The target is a bacterial N-acetyltransferase of the GNAT family. The site spans a loop running from its V82 to G90, a strand and loop around A78 and V80, an aromatic patch at Y33 and W34, and the stretch from L113 to F125.

Target sequence: MTDTWHQGDYLISTDRSRLDIDLIHNYLSNESYWATGRSREVVERSIENSLAFGIYNGDKQVGFARIVTDYATFAWVADVFVLPEHRGRGLSKWLMEVIIAHPQLQGFRRWVLSTKDAHGLYERFGFIKLHRPERWMERPDPNMKESPDYWNALQNPER

The starting design was an 86-residue minibinder that laid a long loop across this site, flanked by its helices 1 and 4.

Starting sequence: MSEDERENAQGIEAQAELHALIDEYAAEGLSPEEIARRLAEIVKADPERFKPLFNDYPVQGGIPANPTDEDILREQRLQVKHHLKR

Computed backbone of the complex, before any changes:
Amino acid sequence: MTDTWHQGDYLISTDRSRLDIDLIHNYLSNESYWATGRSREVVERSIENSLAFGIYNGDKQVGFARIVTDYATFAWVADVFVLPEHRGRGLSKWLMEVIIAHPQLQGFRRWVLSTKDAHGLYERFGFIKLHRPERWMERPDPNMKESPDYWNALQNPER
Amino acid sequence: MSEDERENAQGIEAQAELHALIDEYAAEGLSPEEIARRLAEIVKADPERFKPLFNDYPVQGGIPANPTDEDILREQRLQVKHHLKR
């Protein structure tokens, strides 16, 4: 099912056929600092197994987000970006408004995300610090244990 | 005017100023890295003016609300790269 939203000269769509996979792969793999080196195959598989949102200006994709969900119990907000030349226009806020209100994403027990900027912006969408952080655990990729930054992150788990 | 409309207008103006500086410095013969470093100093010196650009960043792995000098420089490198490729 495909939905569209309009604001000014911009369109948001969940139509996977409109996604510019080359653009998404290049941004995540080469320009983001959270997905550096992610292969095109991983990008494609992640999109296939998510509800993906594109932001468009005419035929050009200018933003992206994907929601990892079972459409029933929870959502993980992942890989959200707006291309640098389109920032500062409120597009990320609008994208989050669309996502939070999406008909297929209602009634979940919780939504989760991980961000270095934990509070100001995202509180307006109902995100809070983990209510019971002692009940949450992660399993880091074992190959990440050789990185000095990995051990520093374990000592500062907030965000 | 609403707070969101005011913030968006401020963001559009701030980005246009940075883009104009990119063009000016490129015409002076500065390399993309030299341009990015100059822009990073300008942003660092007036964070309230450029705050809307940081607020329009992605949920996961984006630029923090309280960015470090390294975060600011990384963003300006991206801004320069994307602007000069257009």

All structures and binding outcomes here were computed, and none was tested by experiment.

## Candidate 1: loop and helix 4

The first candidate combined V59->Y, I63->P and Q79->L. V59 had packed against target V80, L113 and Y122, I63 had grazed target Y33, and Q79 had hydrogen-bonded to the backbone of target P84. Predicted affinity rose, and all three substitutions were kept. Y59 lay against target S114 through K116 and Y122, L79 rested on target P84 and E85, and P63 made no lasting contact. Leucine suits a proline surface, and P63 may have stiffened the loop, but their contributions could not be separated.

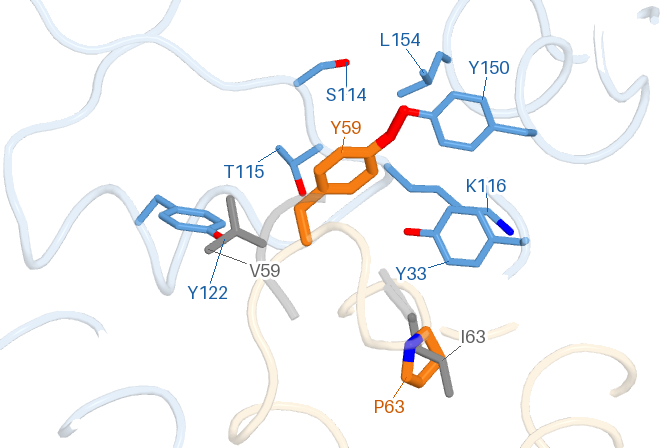
V59->Y and I63->P near target Y33, T115 and Y122, with old side chains gray, new ones orange and target residues blue. Here and below, any dashes link polar atoms that lie close in one sampled model; some don't hold up in repeat predictions, and the text doesn't count them.

## Candidate 2: alanine at 60

Q60->A trimmed a glutamine that touched target W34 and A78 and hydrogen-bonded to the backbone of target D79. Predicted binding was about the same, and the change was not kept. Alanine only brushed the target, suggesting that the glutamine's contacts brought little net benefit.

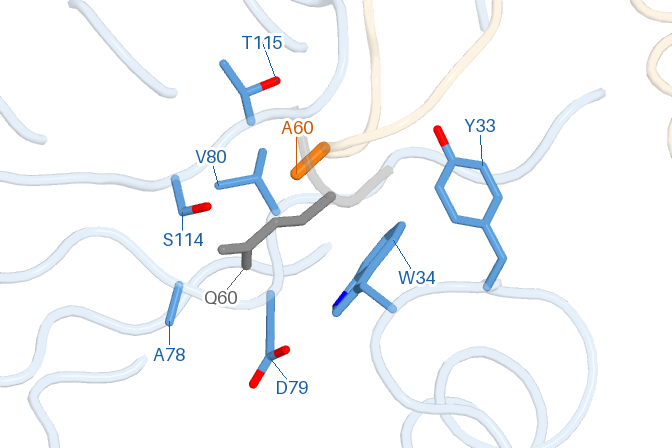
Q60->A among target W34, A78 and D79.

## Candidate 3: positions 52 and 60

P52->D changed a helix 3 residue that skimmed target G88, while Q60->V replaced the same glutamine beside target W34 and D79. The pair was predicted to bind worse than the best design so far. V60 packed only against target A78, and D52 remained marginal. Since alanine had been tolerated at 60, valine's branching or the change at 52 seemed likelier causes than the missing glutamine.

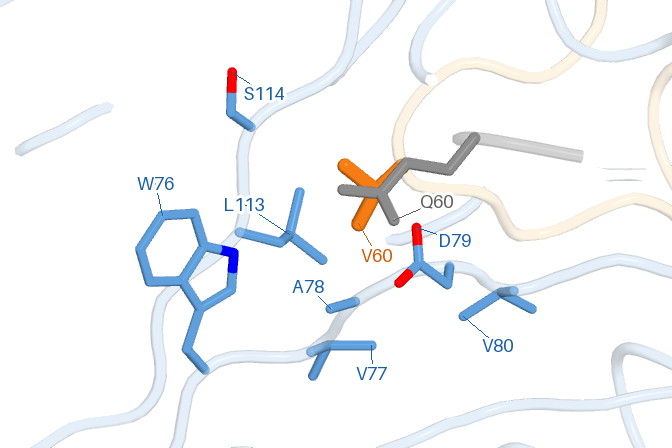
Q60->V beside target A78, D79 and V80.

## Candidate 4: three loop positions

Here D56->Q and A65->K joined Q60->A. D56 had hydrogen-bonded to the target backbone from G88 to S92, Q60 to that of target D79, and the A65 backbone to target D117. Predicted affinity held level, and nothing was carried forward. The binder shifted, with Q56 touching target G88 and G90, A60 making only glancing contact and K65 finding no partner. The contacts did not explain why these losses cost so little.

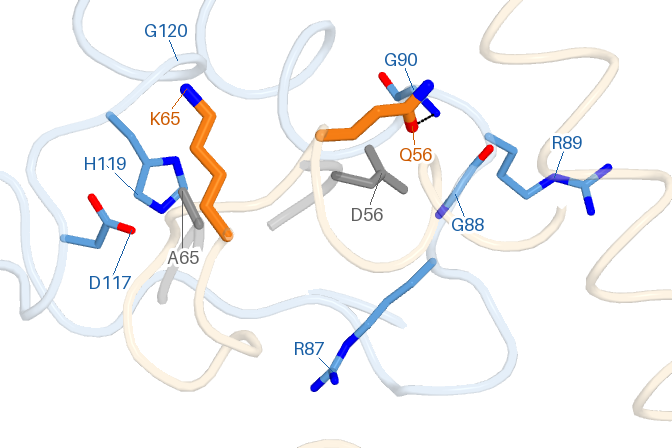
D56->Q and A65->K with target R87 through G90 and D117.

## Candidate 5: arginine at 82

H82->R replaced a histidine that hydrogen-bonded to target E31 and leaned on target P84. The substitution was predicted to diminish binding. Although arginine formed salt bridges with target E31 and E85, the binder moved, and its loop lost contacts with target G88, S92 and L121. Accommodating the longer side chain probably cost more than the charge pairs returned.

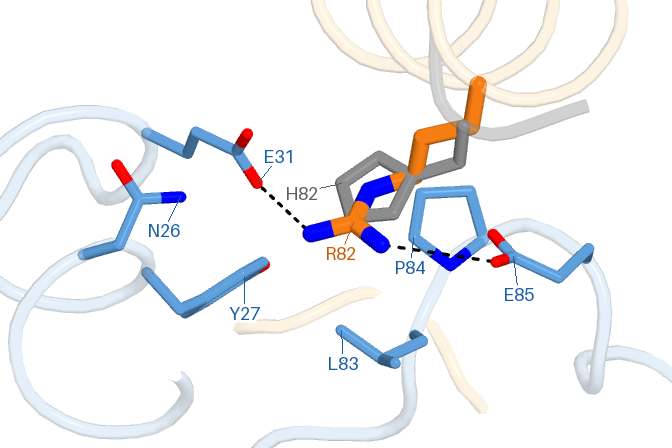
H82->R near target E31, P84 and E85.

## Candidate 6: tryptophan at 60

Q60->W put a large ring in place of the glutamine lying against target W34, A78 and D79. Predicted binding scarcely moved, so glutamine stayed. Tryptophan packed against target W34, A78, L113 and S114 and made hydrogen bonds to the target backbone. There was evidently room here, but filling it brought no clear reward.

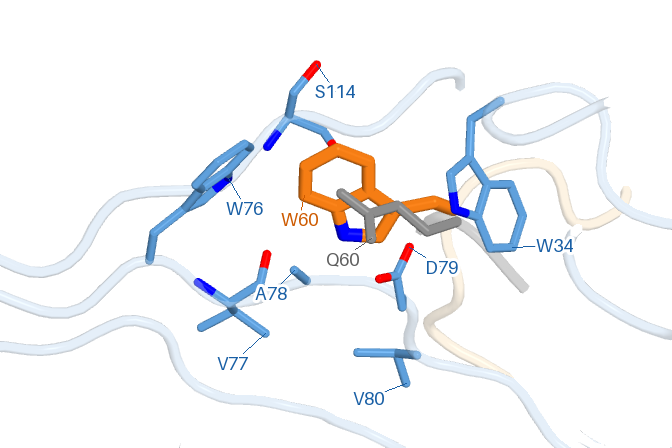
Q60->W among target W34, V77, A78 and S114.

## Candidate 7: positions 12 and 58

I12->L came with P58->R. I12 had rested on target R89, and P58 against target V80, S92, L121 and Y122. This candidate was expected to be a weaker binder. L12 preserved its contact, whereas R58 hardly reached the target and binder D56 lost hydrogen bonds to the target backbone. A long, charged residue plausibly suited that largely nonpolar patch poorly, though it was not tested alone.

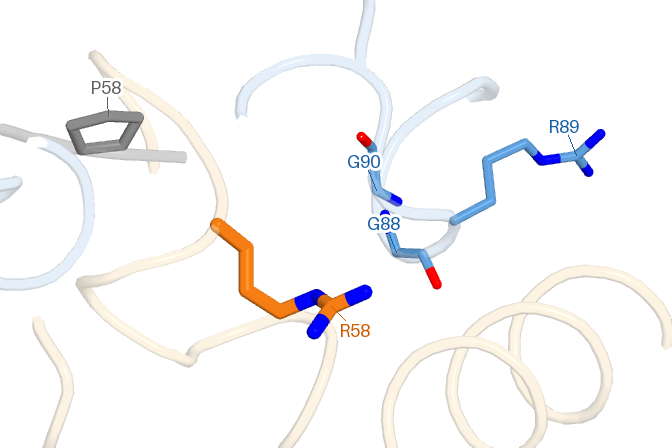
P58->R near target G88, R89 and G90, with the old binder laid onto the new pose.

## Candidate 8: positions 4 and 66

D4->E and N66->Q each added a methylene group. D4 had formed salt bridges with target K93 and R124, while N66 lightly touched target D117. Predicted affinity fell. In a shifted pose, E4 kept target K93 but lost R124 and sat near the target's acidic E97, and Q66 had no stable contact. The less favorable charge pairing may have contributed.

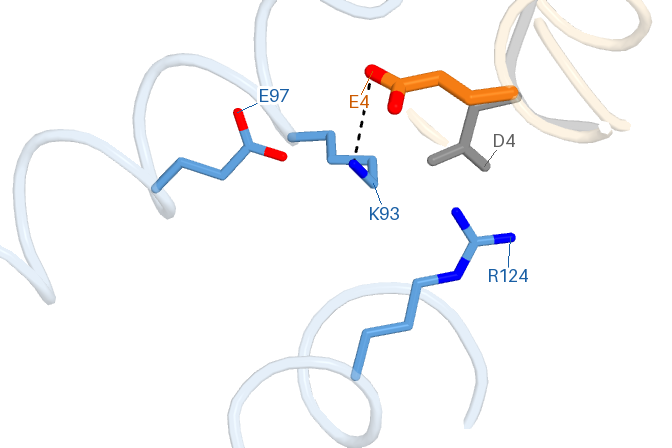
D4->E with target K93, E97 and R124.

## Candidate 9: positions 59 and 76

Y59->V restored the starting residue, alongside Q76->M. Y59 had covered target S114 through K116 and Y122, while Q76 had no regular partner on the target. The pair was predicted to bind better and became the best design so far. V59 packed on target V80 and made a backbone-to-backbone hydrogen bond with it, while M76 stayed off the interface. Valine may have let the backbones approach, but an indirect effect of methionine was also possible.

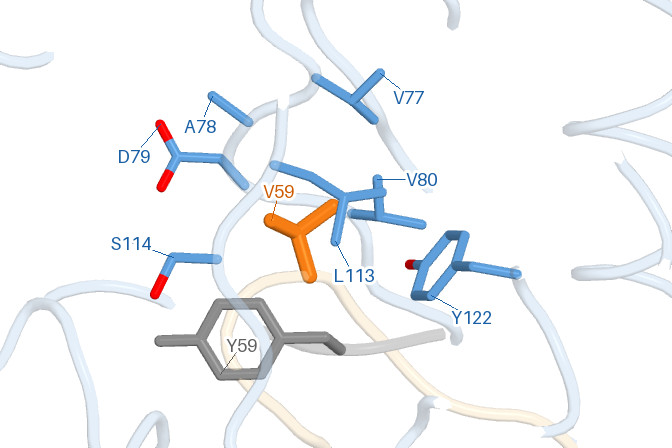
Y59->V beside target V80, L113 and Y122.

## Candidate 10: histidine at 64

P64->H exchanged a proline that sat against target D117. Binding was predicted to be essentially unchanged, and proline was retained. H64 also touched target A118 and hydrogen-bonded through its backbone to target D117, gains perhaps offset by a more flexible loop.

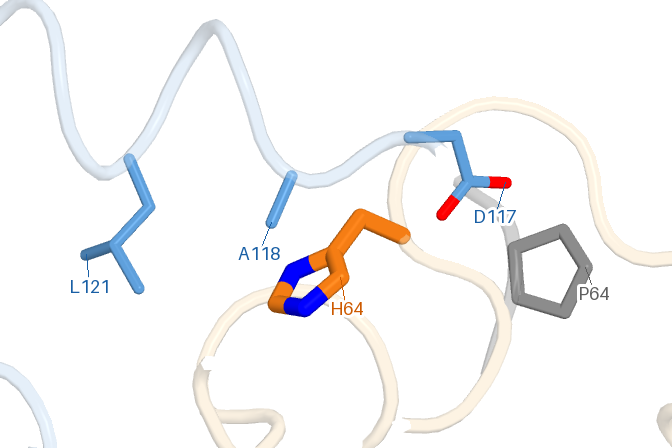
P64->H near target D117, A118 and L121.

## Candidate 11: both flanking helices

E7->Q, N8->L and L78->H were made together. E7 had paired with target K93, N8 had touched target R89 and hydrogen-bonded to the G90 backbone, and L78 had packed against target E31. Predicted affinity fell sharply, and the binder could not be placed reliably. Losing a charge pair, a hydrogen bond and nonpolar packing at once may have loosened both flanks.

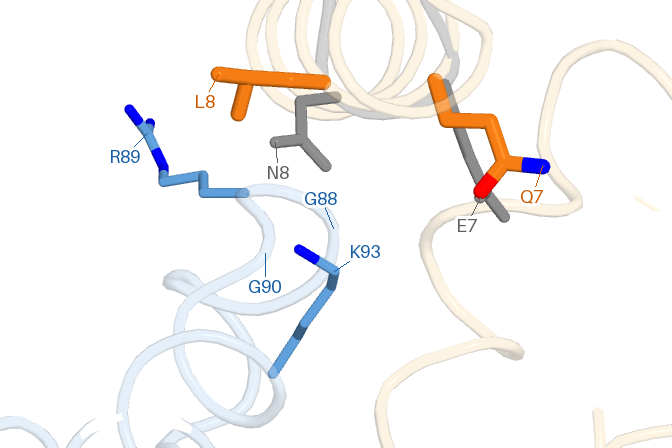
N8->L and E7->Q with target R89, G90 and K93.

## Candidate 12: positions 59, 66 and 75

This candidate carried V59->I, N66->D and E75->D. V59 had engaged target V80, N66 had grazed target D117, and E75 had formed a salt bridge with target R87. It was predicted to bind worse. I59 packed against target V80, L121 and Y122, but neither aspartate held a contact, and binder A65 lost its hydrogen bond to target D117. D75 was probably too short for the bridge, and target D117 may have repelled D66.

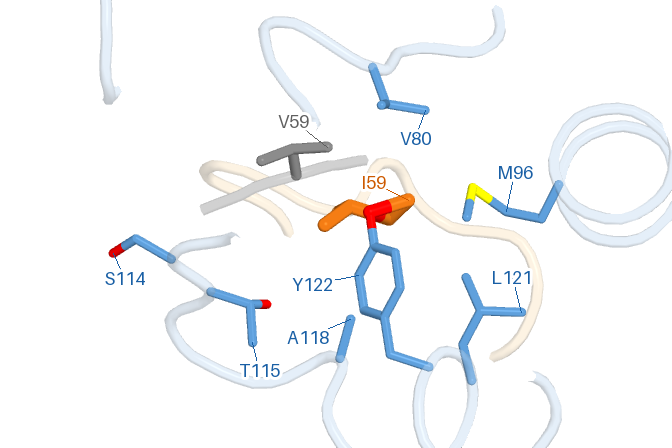
V59->I among target V80, T115, L121 and Y122.

## Candidate 13: arginine at 4

D4->R reversed the charge of the residue paired with target R124. A weaker binder was predicted. R4 bridged to target E97 instead, which apparently did not compensate for placing a positive charge near target K93 and R124.

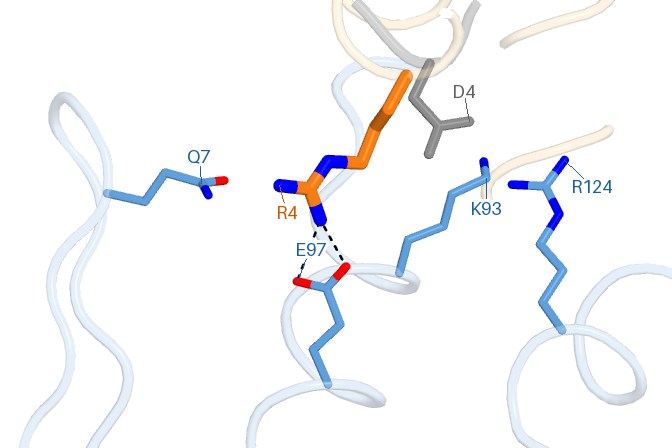
D4->R near target K93, E97 and R124.

## Candidate 14: isoleucine at 81

K81->I replaced a lysine that formed a salt bridge with target E31. Predicted affinity stayed about level, and lysine remained. Isoleucine made no persistent contact, so the bridge seemed dispensable, as ion pairs open to solvent often are.

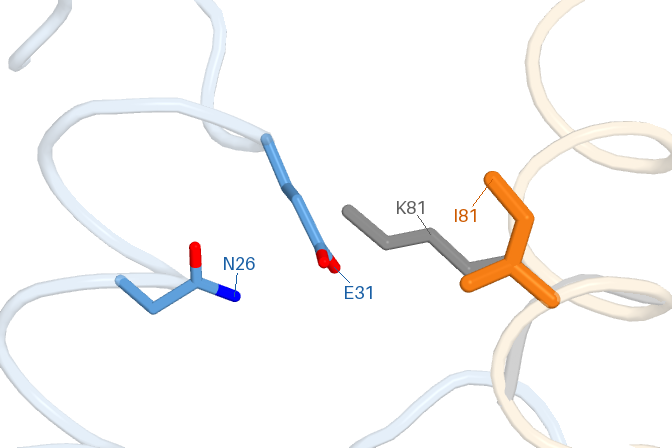
K81->I beside target N26 and E31.

## Candidate 15: glutamine at 56

D56->Q was now tried alone. The aspartate had hydrogen-bonded to the backbone of target G88, L91 and S92, and to that serine's side chain. The substitution was predicted to boost binding and was kept. Q56 packed against target R87 and hydrogen-bonded with target S92, while binder N55 gained contact with target L121. A neutral amide may be cheaper to bury than a carboxylate. Any such benefit seemed to depend on context, since candidate 4 had included this substitution without a gain.

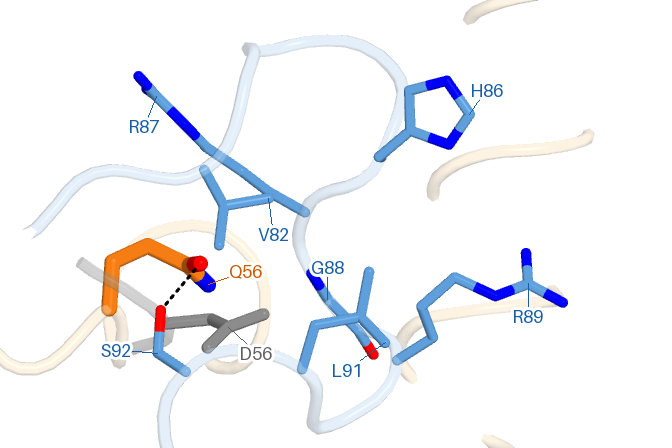
D56->Q with target R87, G88, L91 and S92.

## Candidate 16: three acidic residues

D4->N, E7->Q and E75->V each removed a negative charge. D4 had bridged to target K93 and R124, E7 had only skimmed target G88, and E75 had engaged target Y33 and R87. The result was expected to be a far weaker binder, and no dependable bound structure emerged. Losing salt bridges on both helices was a plausible cause, though no single substitution could be blamed.

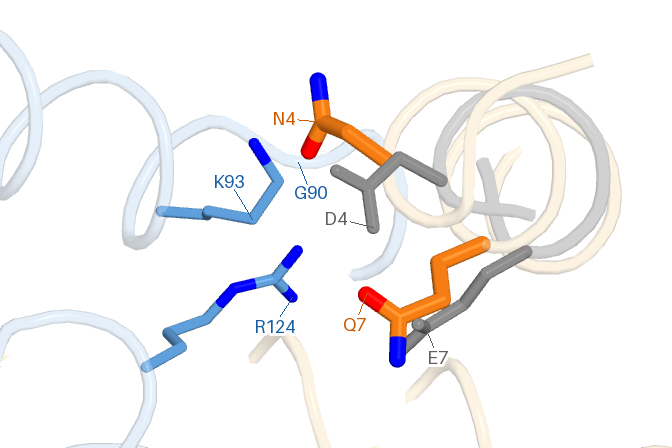
D4->N and E7->Q near target G90, K93 and R124, with the variant laid onto the earlier design's pose.

## The final design and its lessons

Candidate 15 was the best overall and was predicted to bind far better than the start, with a confidently modelled interface. It carried D56->Q, I63->P, Q76->M and Q79->L.

Final sequence: MSEDERENAQGIEAQAELHALIDEYAAEGLSPEEIARRLAEIVKADPERFKPLFNQYPVQGGPPANPTDEDILREMRLLVKHHLKR

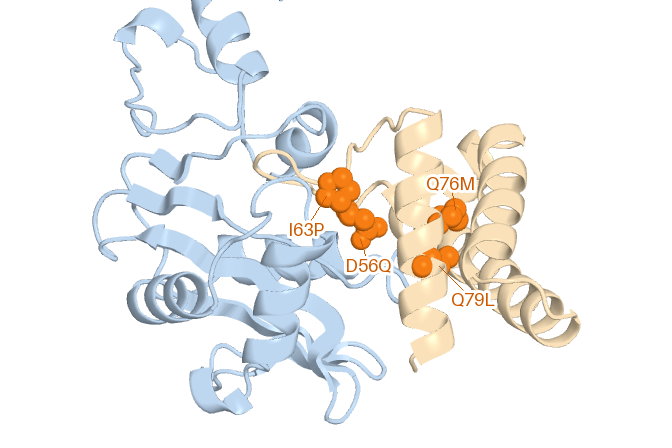
The final complex, with the target pale blue, the binder pale orange and the side chains that differ from the start as orange spheres.

The binder's loop carried the center of the modelled interface, with Y57 packed among target M96, L121, Y122 and F125. Around it, the predictions favored glutamine at 56 and designs with compact, nonpolar residues at 58 and 59, namely proline and valine. Position 60 accepted alanine or tryptophan without gain, and 64 and 81 also tolerated change.

On the flanks, the predictions favored aspartate at 4, facing target K93 and R124, and histidine over arginine at 82, beside target E31. The leading designs also had glutamate at 75 to reach target R87, asparagine at 8 against target R89, and leucines at 78 and 79 against target E31 and P84. The predictions argued against a positive charge at 4, probably against a long, charged residue at 58, and most strongly against stripping contacts from both flanking helices at once.